Target, tRNA 2-thiouridine synthesizing protein A from Aquisalimonas: MTSHFDRELDVTGLNCPLPILRTKRELVRMDAGQVLRVMATDPHAVIDFLAFTEKTANRMVDYWDTDGIYYFLVEKAD

Starting antibody Fv: VH: EVQLVESGGNLVQPGGSLRLSCEVSGFTFSSYAMSWVRQAPGQGLEWLSIIYIAGHTYYAESVKDRFTISRPDSKNTLYLQMNSLRAEDTGTYFCARHSISLLYGMDVWGQGTTVTVSS VL: DIQMTQSPSSLSASVGDRVTITCQASQDIYYLLNWYQQKPGKAPKLLIYGASNLHTGVSSKFSGSGSGTHFTLTISSLQPEDIATYYCQQNFRLPYSFGGGTKVEIK

Predicted structure:
Amino acid sequence: MTSHFDRELDVTGLNCPLPILRTKRELVRMDAGQVLRVMATDPHAVIDFLAFTEKTANRMVDYWDTDGIYYFLVEKAD
Amino acid sequence: EVQLVESGGNLVQPGGSLRLSCEVSGFTFSSYAMSWVRQAPGQGLEWLSIIYIAGHTYYAESVKDRFTISRPDSKNTLYLQMNSLRAEDTGTYFCARHSISLLYGMDVWGQGTTVTVSS
Amino acid sequence: DIQMTQSPSSLSASVGDRVTITCQASQDIYYLLNWYQQKPGKAPKLLIYGASNLHTGVSSKFSGSGSGTHFTLTISSLQPEDIATYYCQQNFRLPYSFGGGTKVEIK
Repeated sequence: MTSHFDRELDVTGLNCPLPILRTKRELVRMDAGQVLRVMATDPHAVIDFLAFTEKTANRMVDYWDTDGIYYFLVEKAD
Repeated sequence: EVQLVESGGNLVQPGGSLRLSCEVSGFTFSSYAMSWVRQAPGQGLEWLSIIYIAGHTYYAESVKDRFTISRPDSKNTLYLQMNSLRAEDTGTYFCARHSISLLYGMDVWGQGTTVTVSS
Repeated sequence: DIQMTQSPSSLSASVGDRVTITCQASQDIYYLLNWYQQKPGKAPKLLIYGASNLHTGVSSKFSGSGSGTHFTLTISSLQPEDIATYYCQQNFRLPYSFGGGTKVEIK
């Protein structure tokens, strides 16, 4: 099943802290309720995204990993 | 009050099918990922499957292609369709709600429903 | 896949004893490890999430520590109500996995 998203951000090959910093930058440009799909390869991104969505109103709608890529669906807060 | 109530466990023959239900209440079902976990008699816990908020699913290899997890939009119910049942599928089946953060474990569990696969 | 190895598989201790259970991950799971308690005939109950955080309503006699591949659960003073099997579980990568469990009994 392919999840809905409004924008996609490829941060594969980048290491901490770049995946989360690029994600924050992209979210600034998005409207509330829109969903960003982020693709990362640095395992540290998992805990960075968890911390980020815990400390902000942005919500991690889904998370999964396959074939060495971590996928995050992040919903922009109101 | 947050509750998960499983049902549908039964005695079934090898090769048979069974559908388990998990009715949820006391929380916004659509905001949480959900899992099924089983426990064979006298054995440990085995994670089987997850369905995420947007409907993406994943299965443990032991049940892949035989079991299907679903959460129809209009119902506060999680399902597990079990096909091609084997003796090793015997056990207690729990539904569980994942924490809102997704990665901090399963914070609410049902009491379980028992499946017995034997001739 | 990530294997979780618990030790010991069972233990007996006296009332009031400090009990320590360990869990090893086959690869780095950072702090994404949870502990569950399952009393006989009951559903599992979340005790500790993210290696060291008490879940709401859990007694402070339970504590968790560790990161990376080595984790511990400690019961500061064992009581009869703590008779249970304890499971660790990694939540870092699919498929999620439990340890084999540690059965705790009182002498």

The site spans a target helix running from P43 to E54 and a strand running from R59 to D65. The antibody's heavy chain (HC) and light chain (LC) are each numbered sequentially. Every structure and binding verdict here is computed rather than measured. Each trial is compared with the running best, which is at first the starting design.

Problem: If we make LC F92W in CDR-L3, do we lose predicted affinity?

Solution: Yes, it falls sharply. LC F92 rests against target V46 and hydrogen bonds through its backbone to target Y63. With tryptophan, the model cannot place the binder reliably, perhaps because the larger ring does not fit.

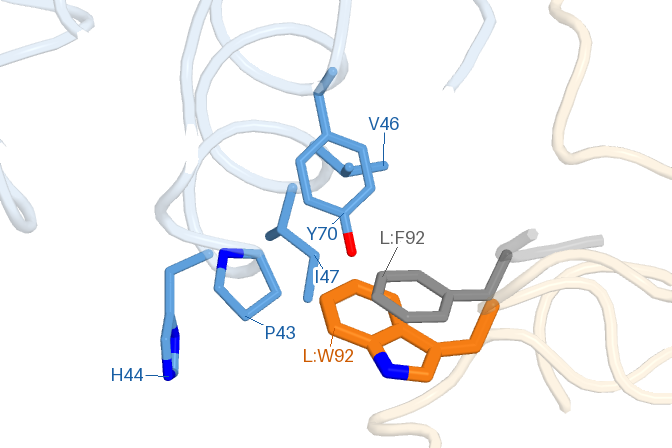
LC F92W near target V46, I47 and Y70, with the old side chain gray, the new one orange and target residues blue. Each close-up shows one of several predicted models, with close polar atoms joined by dashes; the text counts only contacts that most of the models share.

Problem: Should I expect HC Y104F in CDR-H3 to boost binding?

Solution: No, expect little change, so the running best stands. The tyrosine lies against target L50 and E54 and hydrogen bonds to E54, whereas phenylalanine only grazes E54. That hydrogen bond appears dispensable.

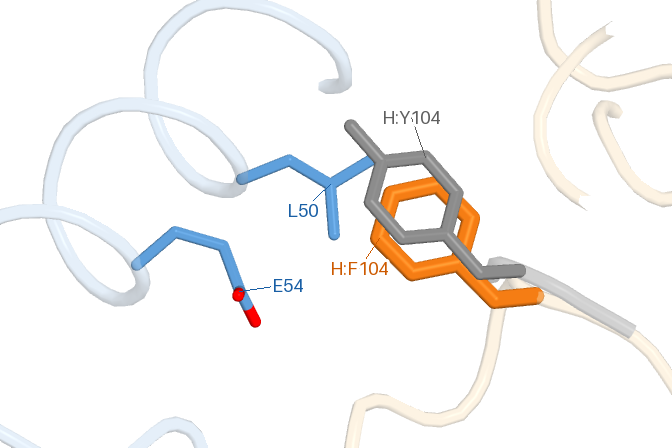
HC Y104F with target L50 and E54.

Problem: Does LC Y30A in CDR-L1 reduce the binder's predicted hold on the target?

Solution: Yes, the hold is greatly reduced. The tyrosine covers target P43, H44 and I47 at the start of the helix. Alanine leaves no dependable binding mode, plausibly because a methyl group cannot cover that surface.

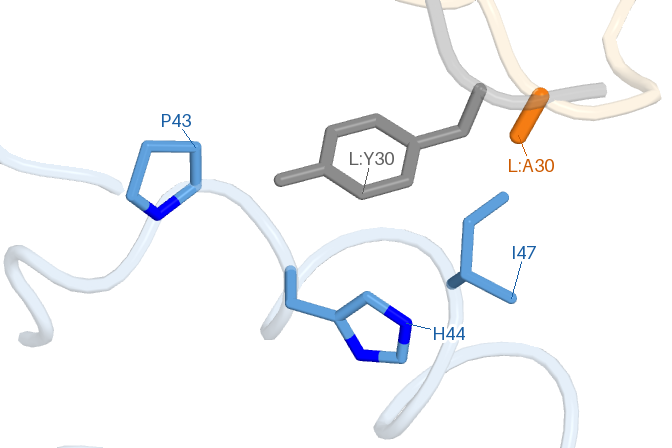
LC Y30A with target P43, H44 and I47.

Problem: True or false: LC Y31L in CDR-L1 would cost some predicted binding.

Solution: True, binding is lost. The tyrosine leans on target I47, and with leucine the binder's placement becomes uncertain. Being hydrophobic is apparently not enough here, and the flat ring may matter.

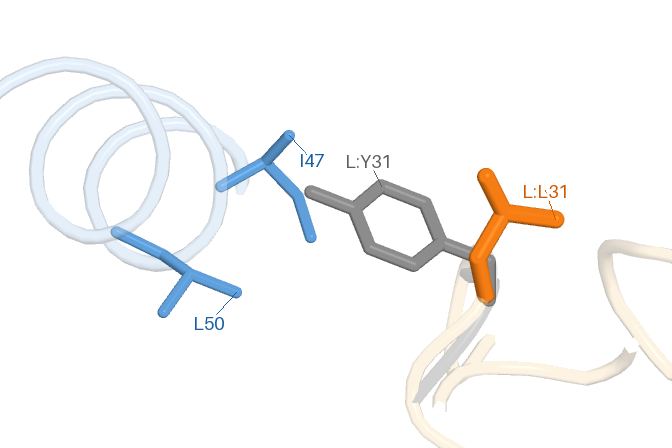
LC Y31L with target I47 and L50.

Problem: If we make HC A54R in CDR-H2 together with LC L94T in CDR-L3, do we lose predicted affinity?

Solution: No, we gain a great deal, and both substitutions enter the running best. HC A54 makes a backbone hydrogen bond to target D62, while the longer arginine instead lies against target V61. LC L94 makes a backbone hydrogen bond to target D65, while threonine has no lasting contact. The new packing may help, but we cannot divide the credit between the substitutions.

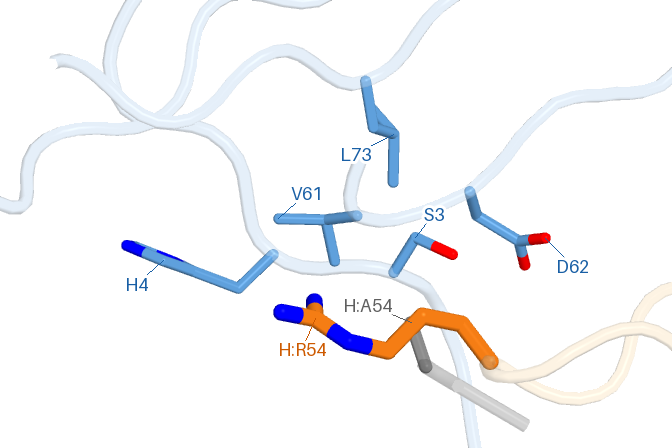
HC A54R near target V61, D62 and L73.

Problem: Should I expect HC Y52G in CDR-H2, combined with LC F92W, to boost binding?

Solution: No, expect a steep decline. HC Y52 sits against target D62 and Y63, and LC F92 now meets target V46 and Y70. The variant cannot be docked with confidence. Since LC F92W was very damaging alone, we learn little about the glycine.

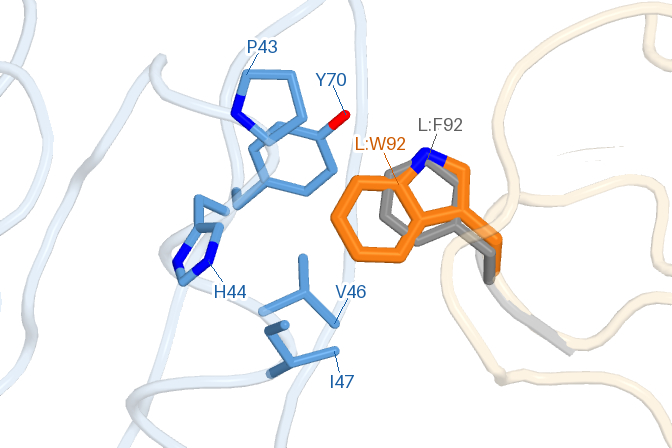
LC F92W laid onto the earlier design's pose, near target V46, I47 and Y70.

Problem: Does LC Y30R weaken the modelled hold on the target?

Solution: Yes, severely. The tyrosine's packing on target P43, H44 and I47 gives way to an unresolved binding mode. Arginine has length, but a flexible, charged chain seems a poor replacement for a ring on this largely nonpolar patch.

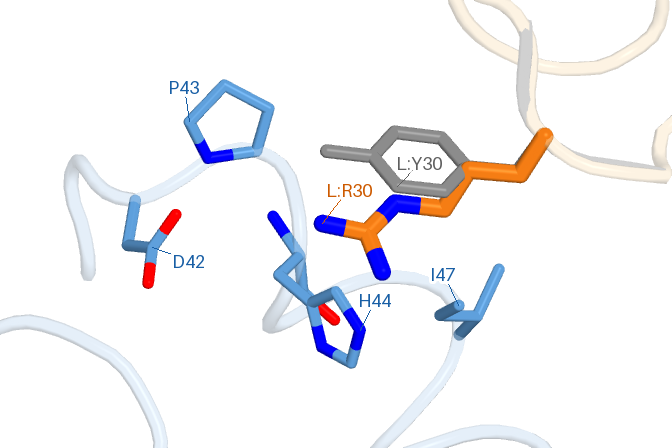
LC Y30R laid onto the earlier design's pose, with target D42, P43, H44 and I47.

Problem: True or false: HC H56W in CDR-H2 would cost some predicted binding.

Solution: True, and the loss is large. Histidine only brushes target S3, whereas tryptophan packs against target W64. HC R54 also gains contact with target L73, and LC R93 a hydrogen bond to target Y70. However, HC R54 comes close to target R59, and repulsion between these positive charges may outweigh the additions.

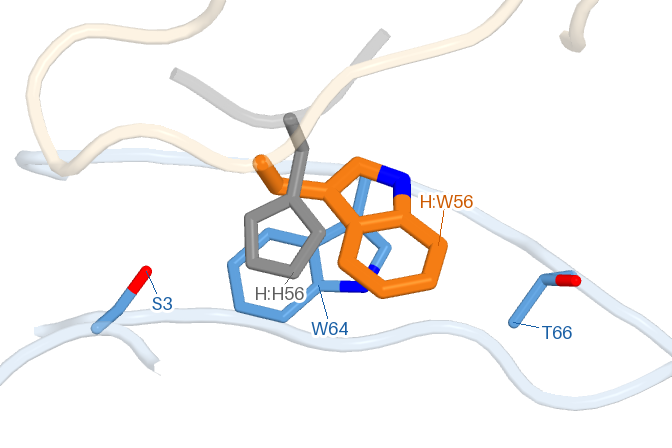
HC H56W with target S3, W64 and T66.

Problem: If we make HC Y104N, do we lose predicted affinity?

Solution: Yes, affinity falls. Tyrosine touches and hydrogen bonds to target E54, while asparagine keeps no steady contact. Since phenylalanine was tolerated, the likely trouble is the shorter reach rather than the missing hydrogen bond.

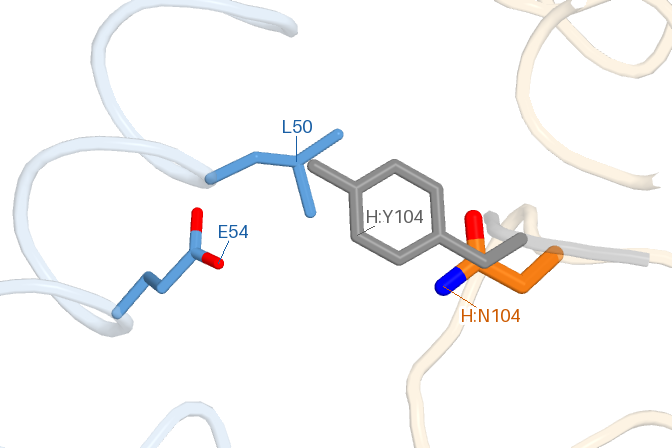
HC Y104N with target L50 and E54.

Problem: Should I expect HC I53M in CDR-H2 to boost binding?

Solution: No, expect a decline. Methionine packs against target V61, which isoleucine hardly reaches, but LC Y30 loses its contact with target P43. A local gain may be paid for across the interface.

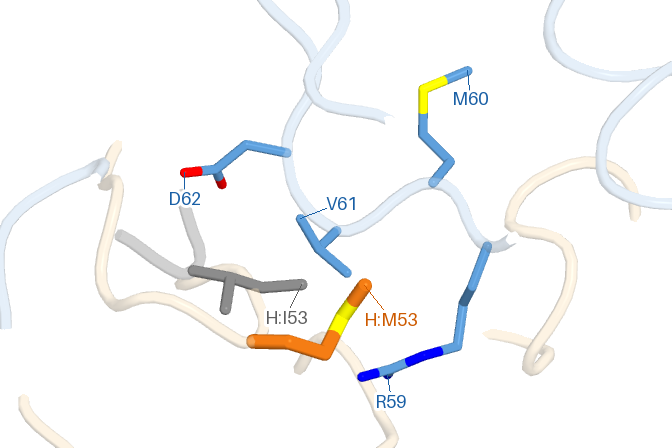
HC I53M with target R59, M60, V61 and D62.

Problem: Does LC Y30K loosen the binder's predicted hold?

Solution: Yes, markedly. Lysine keeps target P43 but loses H44 and I47, and the binder shifts. HC Y52 gains a hydrogen bond to target D65 and HC I53 meets target Y63, but HC Y104 leaves target E54, LC Y31 leaves target I47, and HC R54 approaches the like charge of target R59. Together with alanine and arginine, this suggests that the tyrosine ring helps seat the whole binder.

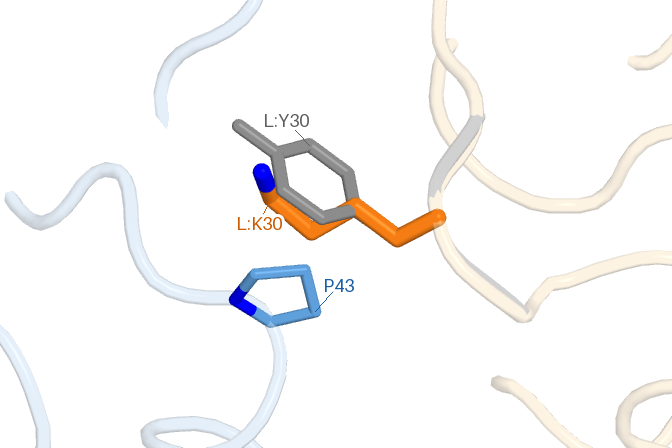
LC Y30K with target P43, the old binder laid onto the new pose.

Problem: True or false: HC Y52P would cost some predicted binding.

Solution: True, much of it is lost. Tyrosine's packing against target D62 and Y63 shrinks to glancing contact with V61 and D62, although HC H56 gains a backbone hydrogen bond to target D62. Proline restricts the loop and cannot donate a hydrogen bond, so it may have nothing to offer in exchange for the ring.

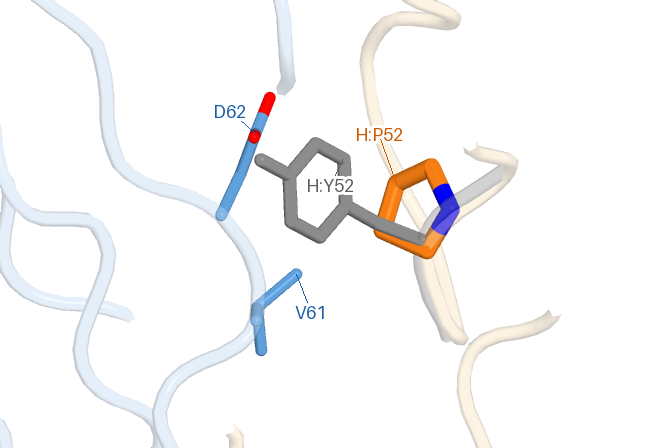
HC Y52P with target V61 and D62, the old binder laid onto the new pose.

Problem: If we make HC I53V and HC G55R, both in CDR-H2, do we lose predicted affinity?

Solution: No, affinity stays about level, and neither substitution is carried forward. Valine trades isoleucine's faint touch on target V61 for packing and a backbone hydrogen bond with target D62. HC position 55 has no stable contact before or after. LC Y31 adds target L50 and LC R93 bonds to target Y70, so the contacts do not explain why nothing is gained.

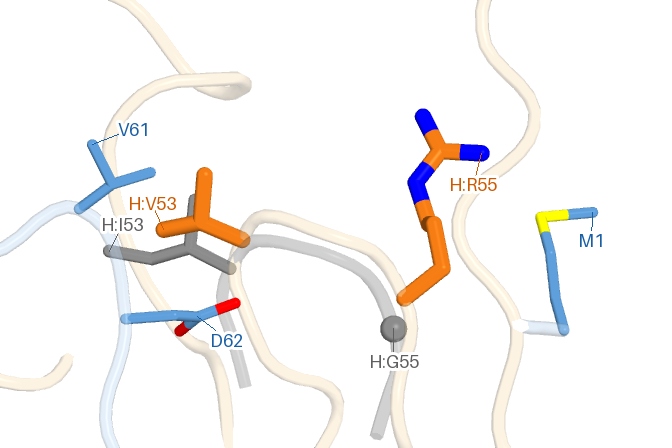
HC I53V and HC G55R with target M1, V61 and D62.

Problem: Should I expect HC L102S in CDR-H3 to boost binding?

Solution: No, expect a large decline. Leucine only skims target M60 and Y63, yet serine leaves the model without a convincing complex. Such light contact hardly accounts for the drop, though leucine may shield this nonpolar spot or support the loop.

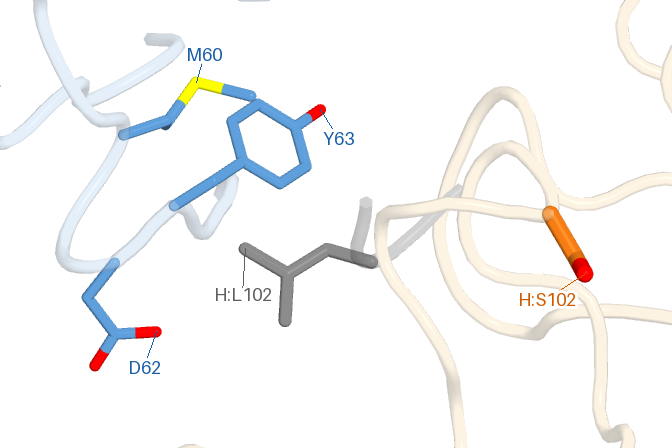
HC L102S laid onto the earlier design's pose, with target M60, D62 and Y63.

Problem: Does HC Y104R reduce the predicted hold on the target?

Solution: No, the hold becomes firmer, and arginine joins the running best. Tyrosine's packing and hydrogen bond with target E54 become a salt bridge. HC S101 also gains a hydrogen bond to target E54, and HC H56 meets target M1. Arginine probably succeeds by combining the reach that asparagine lacks with a charge that neither aromatic residue offers.

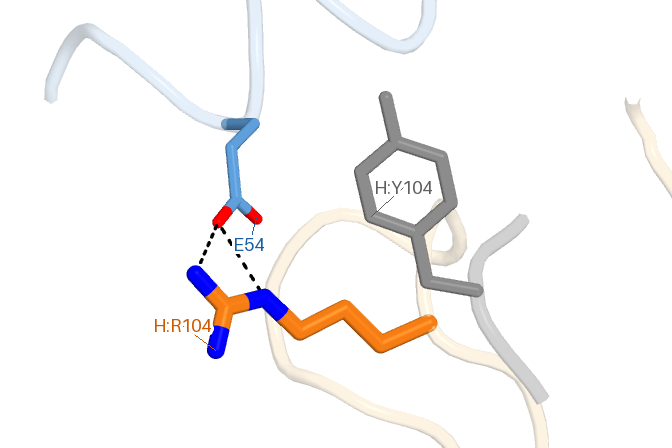
HC Y104R with target E54, the old binder laid onto the new pose.

Problem: True or false: HC Y52N would cost some predicted binding.

Solution: False; it gains binding and is carried forward. By now the tyrosine only grazes target V61, D62 and Y63. Asparagine nestles against target V61 and hydrogen bonds to its backbone, which proline's side chain cannot do. A small amide seems well suited to this exposed strand edge.

Elsewhere, HC L102 settles against target Y63, and the backbone hydrogen bond to that residue passes from LC F92 to LC N91. HC H56 stops packing on target D62, and HC Y58 on target W64.

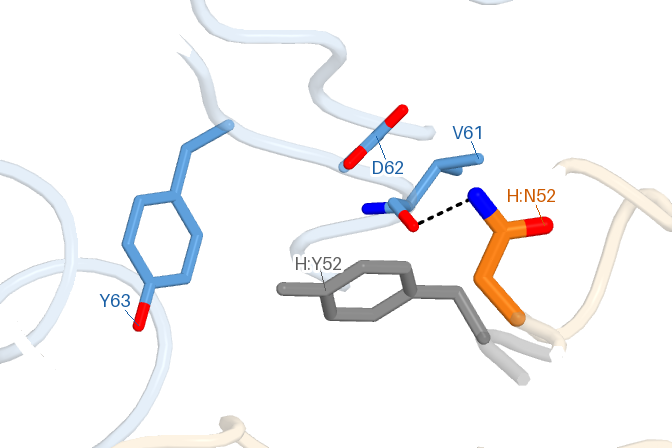
HC Y52N with target V61, D62 and Y63.

Problem: If we make HC H56Q together with LC F92L, do we lose predicted affinity?

Solution: Yes, it falls a long way. Glutamine gives up histidine's contact with target S3 and hydrogen bond to target D62, touching target M1 instead. Leucine keeps target V46 but loses Y70. HC N52 also lets go of target V61, and HC S101 no longer packs against target E54. Either substitution, or both, could be responsible.

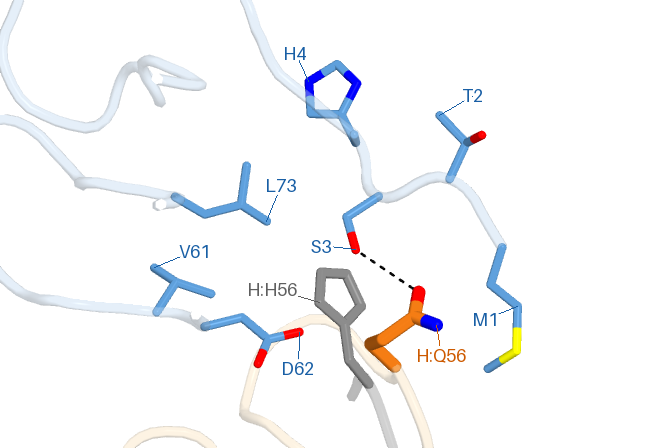
HC H56Q near target M1, S3, V61 and D62.

The best design overall carries HC Y52N, HC A54R, HC Y104R and LC L94T. Its interface is modelled with confidence, and it is predicted to bind far better than the starting design.

Final sequence: VH: EVQLVESGGNLVQPGGSLRLSCEVSGFTFSSYAMSWVRQAPGQGLEWLSIINIRGHTYYAESVKDRFTISRPDSKNTLYLQMNSLRAEDTGTYFCARHSISLLRGMDVWGQGTTVTVSS VL: DIQMTQSPSSLSASVGDRVTITCQASQDIYYLLNWYQQKPGKAPKLLIYGASNLHTGVSSKFSGSGSGTHFTLTISSLQPEDIATYYCQQNFRTPYSFGGGTKVEIK

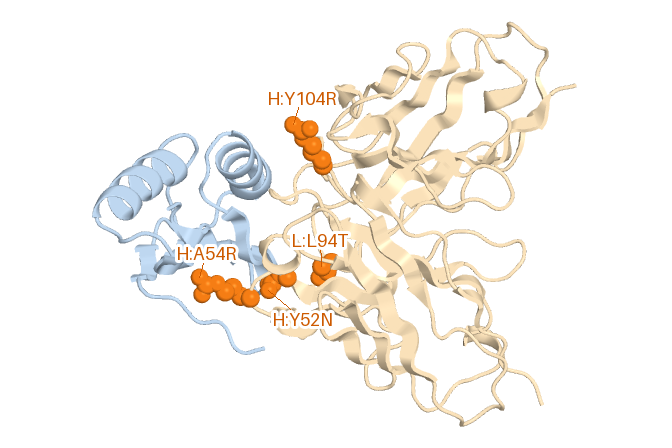
The whole final complex, with the target pale blue, the binder pale orange and the side chains that differ from the start as orange spheres.

What does this target want? On its helix, the predictions favor aromatic cover: LC Y30 over target P43, H44 and I47, LC Y31 on target I47, and LC F92 against target V46 and Y70. They favor keeping hydrophobic HC L102 against target M60 and Y63, and placing a long, positive side chain at HC 104 to pair with target E54.

Along the strand, they favor a small hydrogen-bonding side chain at HC 52 for the backbone of target V61, and keeping HC H56 beside target D62. In the final model, LC R93 forms a salt bridge with target D65, and HC R54 forms one with target E75 while lying against V61, though neither arginine is tested alone.

The predictions argue against small or positively charged residues at LC 30, leucine at LC 31, tryptophan at LC 92 or HC 56, proline at HC 52, methionine at HC 53, and short polar side chains at HC 102 or 104. They also suggest avoiding arrangements that bring a binder arginine close to target R59.